Substitutions in a minibinder against a DUF4157 domain-containing protein

The target is a DUF4157 domain-containing protein from a Gemmatimonadales bacterium, possibly just one domain of it.

Target sequence: MHRLIAGVLLLSSLTACAAPKAAGAPLAPIERAWEVPTLELYSEWWRKTEECSGRKGDMSLVKFFAVDAPTGAIGLNGTIAHGWWVRQGNRIYLPANALGEEWLVRHEMLHALLQRGAHPAKQFVGACHLASVEVWRDSTMHFDPTNPRGL

The starting minibinder, 81 residues long: MRKIKVKAIFMEEKNRLYLLALKGLLIYYDKKEKKVYIHEKGKPRREVSKKIAEKLKKLIEKGYKEYKKNKKEIEVELELD

The two are predicted to dock like this:
Amino acid sequence: MHRLIAGVLLLSSLTACAAPKAAGAPLAPIERAWEVPTLELYSEWWRKTEECSGRKGDMSLVKFFAVDAPTGAIGLNGTIAHGWWVRQGNRIYLPANALGEEWLVRHEMLHALLQRGAHPAKQFVGACHLASVEVWRDSTMHFDPTNPRGL
Amino acid sequence: MRKIKVKAIFMEEKNRLYLLALKGLLIYYDKKEKKVYIHEKGKPRREVSKKIAEKLKKLIEKGYKEYKKNKKEIEVELELD
């Protein structure tokens, strides 16, 4: 009696959702943003970011916005991040409950100083310590809408 | 009703007067709506009750006047519902 019985293959597969959907980052959260005054402490944070990055910029060209984002997640074009720098209009968007979080704000200031949506590791991880290696790796999924390659 | 002490800074713009407690709390008086709103970590924006809103508005106005003098953080006690 010859049997061609393949071994049982367990497909632990699994996932009723193959990939997580973008967490509902419709333009509505950004659409509900409002402009906030440049905080007094932002001048010091900007100066510190210029020092670490070796870049000089004019903070008066940046506009700051608050978003009602209770989890800290702000959506833009199907992508989620805890803050955004948007090249058009030179705008920084932050969760309203995080306007005083130095590390987060300076992360977005560094985008504005570089005028880049990407996260060059030399500045973000190395010189300024405004991203960890882990965050830098994960943030390659964040992209500037005006630079769809995210770099 | 809870009472908390925070170090805060203050800002004013045309439409709103803000209290920012560093580390995750923003409170503001909206001048057009005549309401006070709170943004806390992990919670949607909420409107405080009218009674609490009047107390917070006065506290924010007073804190802003003091803050303008030297731009130093001010410790304030907040009553929140």

The target's site consists mostly of loops: W34 to P37, L39, D68, P70, A96, N97 and L99 to E101, along with the helical residues E40 and L41. The binder meets it mainly with four strands and their loops. All structures and outcomes here are computed predictions, untested by experiment. Each step makes substitutions in the baseline, the best design so far.

Problem. How does a variant with Y18W and L25I compare with the baseline in affinity?

Solution. It is predicted to fall short. On strand 2, Y18 hydrogen-bonds to target W34 and rests against V36, while L25 on strand 3 only grazes target N97. The variant cannot be placed reliably on the target. Losing the tyrosine hydroxyl may matter, but neither substitution is tried alone.

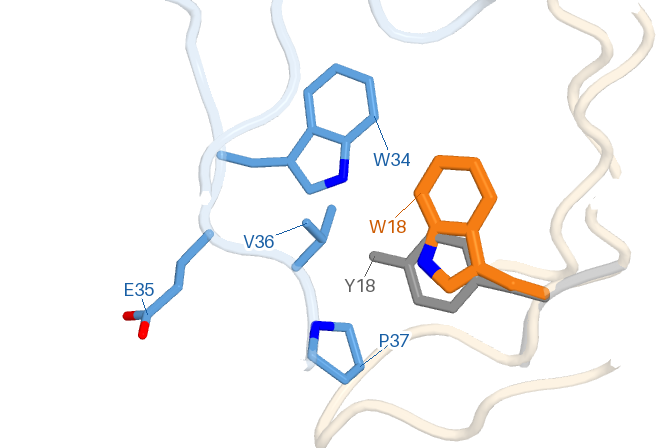
Y18W near target W34, E35, V36 and P37, with the old side chain gray, the new one orange and target residues blue. These views use one predicted model apiece and draw its polar contacts as dashes; some don't hold up in repeat predictions, and the text doesn't count them.

Problem. How would binding shift with E13R and L20F?

Solution. It is predicted to weaken. E13 on strand 1 lies against target P37, and L20 on strand 2 against target L39 and L99. The variant's binding mode is uncertain; the charge reversal or the bulkier ring could be responsible.

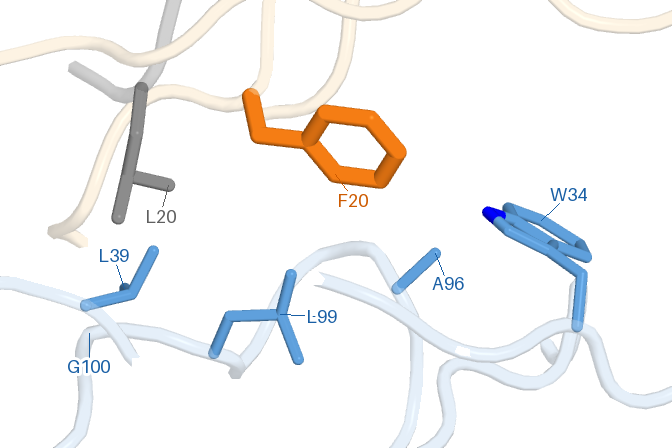
L20F near target L39, A96 and L99.

Problem. Would you expect E12Q with L26I to loosen the binder's hold?

Solution. Yes, the modelled hold loosens. E12 on strand 1 only brushes target P37, whereas L26 on strand 3 sits against target A96 and L99. Branching nearer the backbone may spoil that fit, though there is no dependable structure to show it.

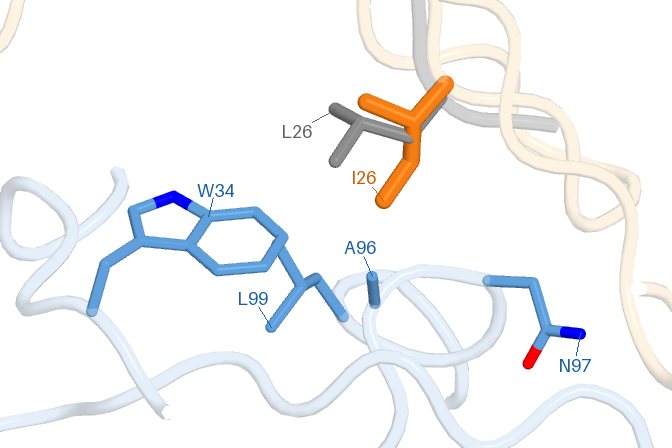
L26I overlaid on the baseline pose, near target A96, N97 and L99.

Problem. Would R16H with K41A be worth keeping?

Solution. No, predicted binding declines. R16 on strand 2 lies against target W34, and the loop residue K41 skims target P70 and N97. The variant finds no convincing placement. Histidine may be too short to cover the tryptophan ring as arginine does.

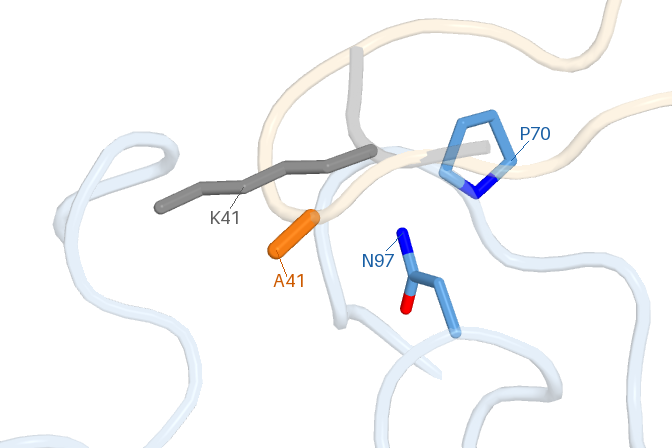
K41A near target P70 and N97.

Problem. How does a variant with L20M and G42F measure up to the baseline?

Solution. Its predicted affinity is lower. L20 meets target L39 and L99, while G42, in a loop, forms a backbone hydrogen bond with target P70. The new geometry is unclear: flexible methionine may fit less snugly, or phenylalanine may strain the loop.

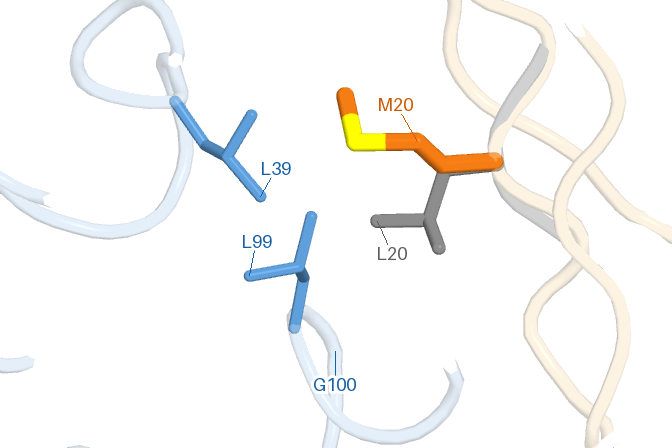
L20M overlaid on the baseline pose, near target L39, L99 and G100.

Problem. What happens to binding if the binder takes on Y28R and Y67K?

Solution. It is expected to weaken. Y28 on strand 3 leans on target W34, and Y67 in the helix just reaches target E40. Both aromatic side chains become positively charged ones, and without a trustworthy complex their effects cannot be traced.

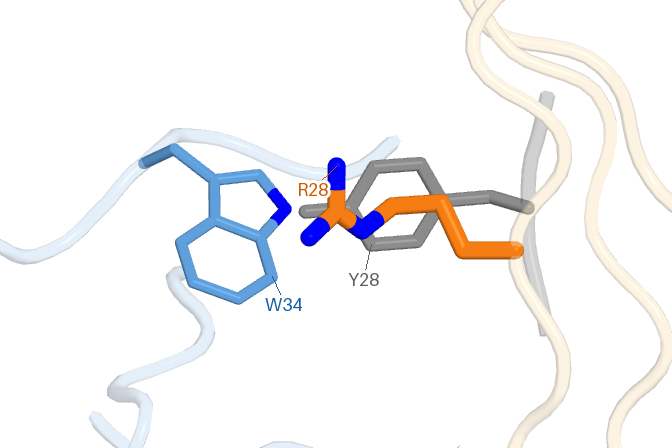
Y28R beside target W34.

Problem. Would K71G loosen the hold on the target?

Solution. Yes, it is predicted to loosen. The loop residue K71 lies against target E40 and forms a salt bridge with it. Glycine offers neither charge nor side chain, and the variant's placement becomes unreliable. The pairing probably helps, although added loop flexibility could also explain the result.

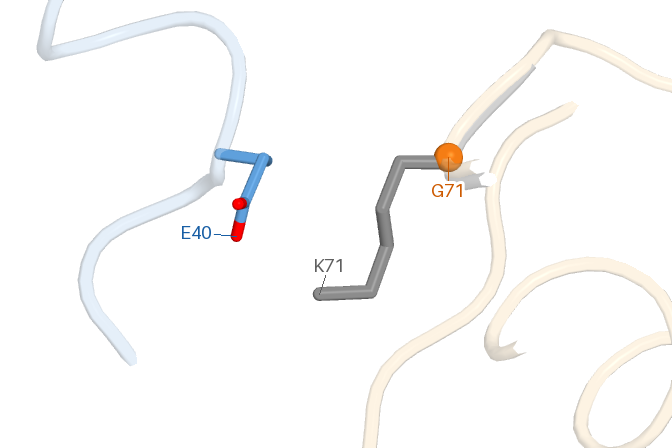
K71G overlaid on the baseline pose, beside target E40.

Problem. If E13Y and L20I were adopted, would they be worth keeping?

Solution. Yes, predicted binding improves greatly, and this variant replaces the starting design as the baseline. Y13 covers target V36 as well as P37, plausibly suiting these nonpolar residues better than glutamate does. I20 keeps the contacts with target L39 and L99. Elsewhere, the backbones of binder G24 and L25 gain hydrogen bonds to the backbone of target N97, and G24 also bonds to target E101. The binder may seat more closely, but the credit belongs to the pair.

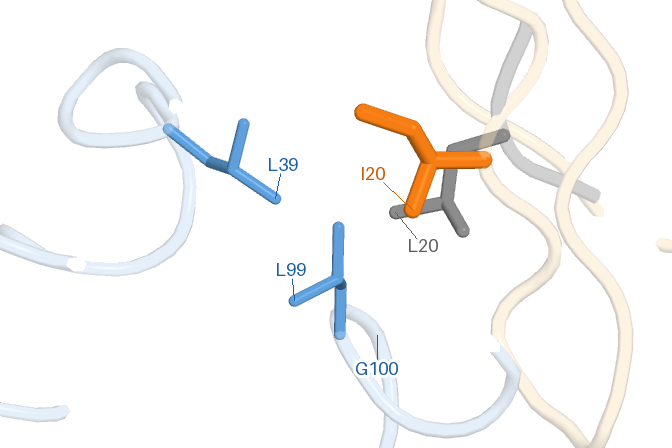
L20I near target L39, L99 and G100.

Problem. How does the H39S variant compare with the baseline in affinity?

Solution. It falls short in the prediction. H39 on strand 4 nestles among target W34, D68, A96 and N97, hydrogen-bonding to D68. The smaller serine only grazes A96 and N97, and binder M11 loses target L39. New contacts from binder Y13 and K14 to target E35, and from binder R45 to target W34, apparently do not compensate.

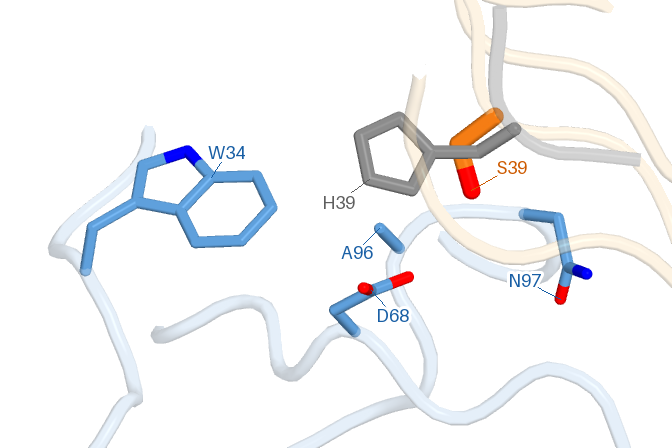
H39S among target W34, D68, A96 and N97.

Problem. How would binding shift with Y13R and E40K in the binder?

Solution. It is predicted to weaken sharply. In the baseline, Y13 covers target V36 and P37, and binder E40 on strand 4 makes a backbone hydrogen bond to target N97. The variant has no credible docking geometry, and either new positive charge could contribute.

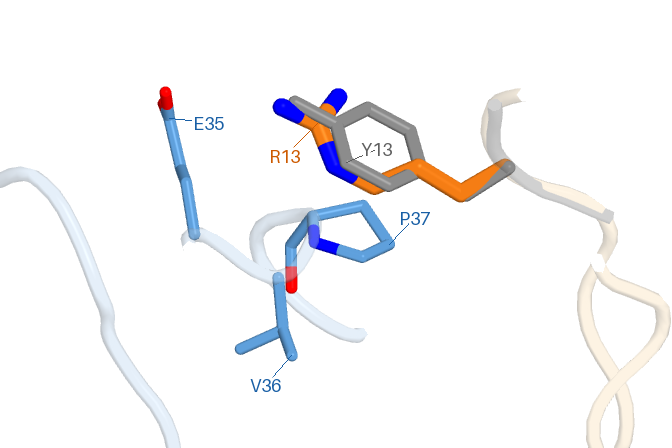
Y13R overlaid on the baseline pose, near target E35, V36 and P37.

Problem. Would you expect Y13R alone to loosen the hold?

Solution. Yes, the computed hold loosens greatly, and placement is again uncertain. Arginine probably cannot replace the flat ring lying over target V36 and P37. This substitution suffices for a large loss, leaving the effect of E40K unknown.

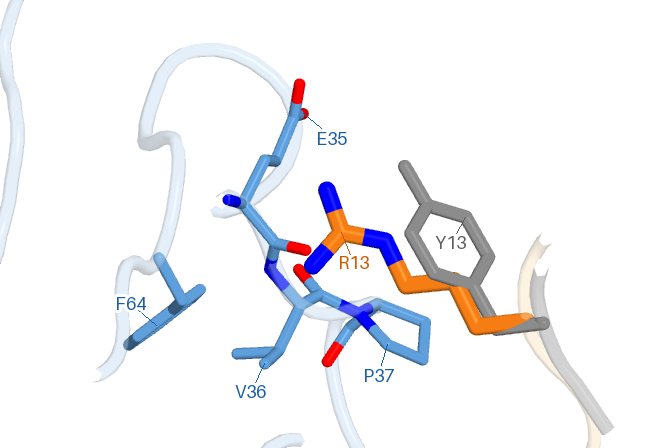
Y13R overlaid on the baseline pose, with target E35, V36, P37 and F64.

Problem. Would G42A with Y67F be worth adopting?

Solution. No, predicted binding declines. A42 retains the backbone hydrogen bond with target P70, and F67 rests against target E40 just as Y67 does in this baseline. The contacts do not explain the loss.

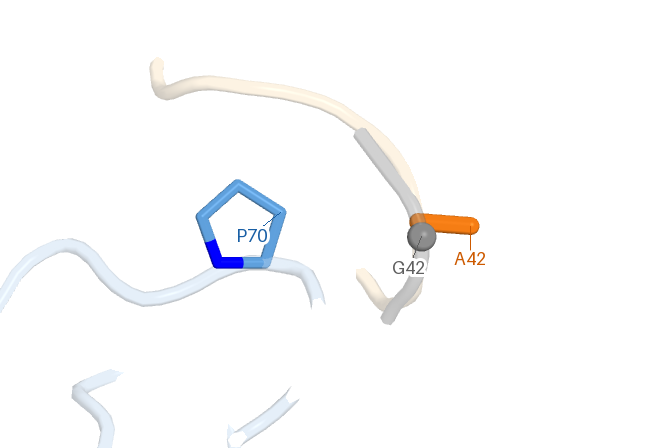
G42A beside target P70.

Problem. Where does G24T stand relative to the baseline?

Solution. Its modelled affinity is lower. In its loop, G24 makes backbone hydrogen bonds to target N97 and E101; threonine merely brushes N97. Binder L25 also loses its bond to N97, and I20 its contact with target L99, although binder Y13 and K14 gain interactions with target E35. The loop probably needs glycine's small size or backbone freedom to approach closely.

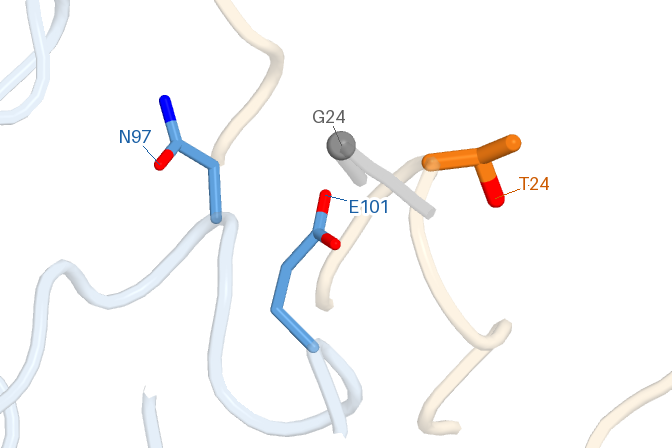
G24T near target N97 and E101.

Problem. How would binding shift if the binder took on M11V?

Solution. It is predicted to strengthen greatly, and the variant becomes the baseline. On strand 1, M11 touches target P37 and L39, whereas valine touches only P37, so the contacts do not account for the gain. One possibility is that valine, which favors strands and has less flexibility to lose, steadies this edge.

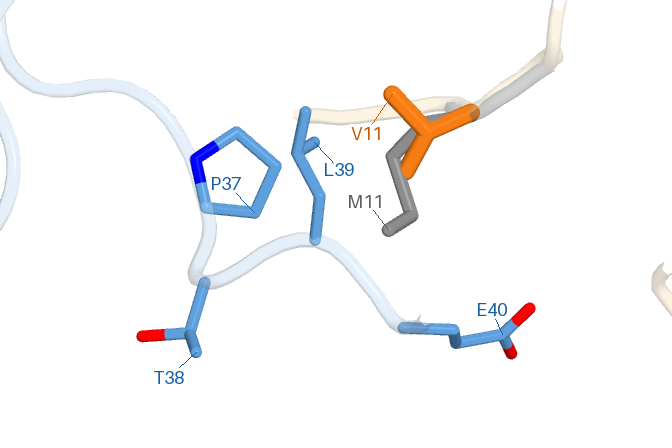
M11V near target P37, T38, L39 and E40.

Problem. Would V11I with E40W loosen the binder's hold?

Solution. Yes, the predicted hold is far looser. I11 keeps target P37 and adds L39. Binder W40 loses the backbone hydrogen bond to target N97, scarcely reaching it, and binder R45 loses a backbone hydrogen bond to target D68. Added bulk at either position may displace the binder.

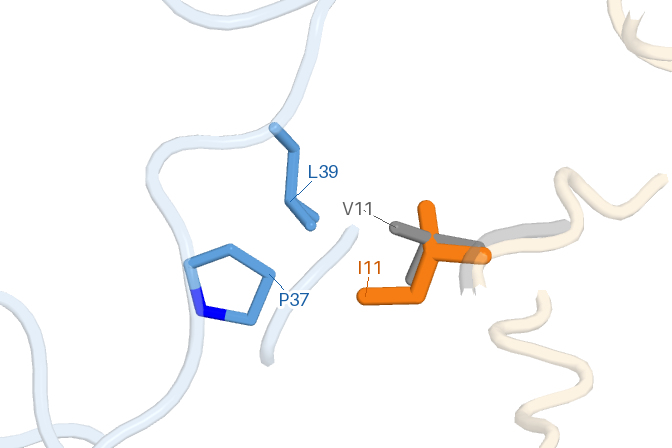
V11I near target P37 and L39.

Problem. Would I20L with L22K be worth keeping?

Solution. No, computed binding declines steeply. I20 sits against target L39 and L99, and the loop residue L22 lightly touches target L41, G100 and E101. No reliable complex emerges. A preference for isoleucine would agree with the earlier gain, but the new lysine could equally be the cause.

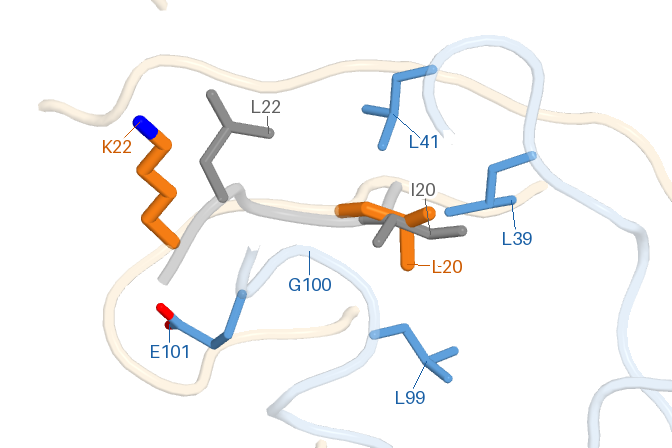
I20L and L22K near target L39, L41, L99, G100 and E101.

The best design overall carries M11V, E13Y and L20I. It is predicted to bind far better than the start, with a confidently modelled interface.

Final sequence: MRKIKVKAIFVEYKNRLYLIALKGLLIYYDKKEKKVYIHEKGKPRREVSKKIAEKLKKLIEKGYKEYKKNKKEIEVELELD

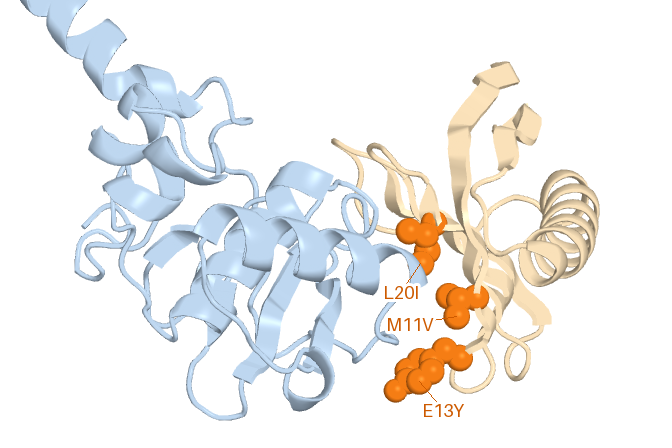
The final complex, with the target pale blue, the binder pale orange and the side chains that differ from the start as orange spheres.

For this target, the predictions favor closely fitted nonpolar side chains: compact valine at binder position 11 against target P37, and tyrosine at 13 over V36 and P37. Isoleucine at 20 and leucine at 26 cover target L39, A96 and L99, though their support comes only from paired substitutions. Binder I9, never varied, meets target L39 and L41.

Around these, the predictions favor polar anchors: histidine at 39 for target D68, lysine at 71 for target E40, glycine at 24 for backbone bonding to target N97 and E101, and, less certainly, tyrosine at 18 for target W34. Backbone bonds from binder 25 and 40 to target N97, and from 42 to target P70, also persist. The predictions disfavor arginine at 13, threonine at 24 and shortened side chains at 39 or 71, while the paired steps suggest caution with extra bulk at 11, 20, 40 and 42.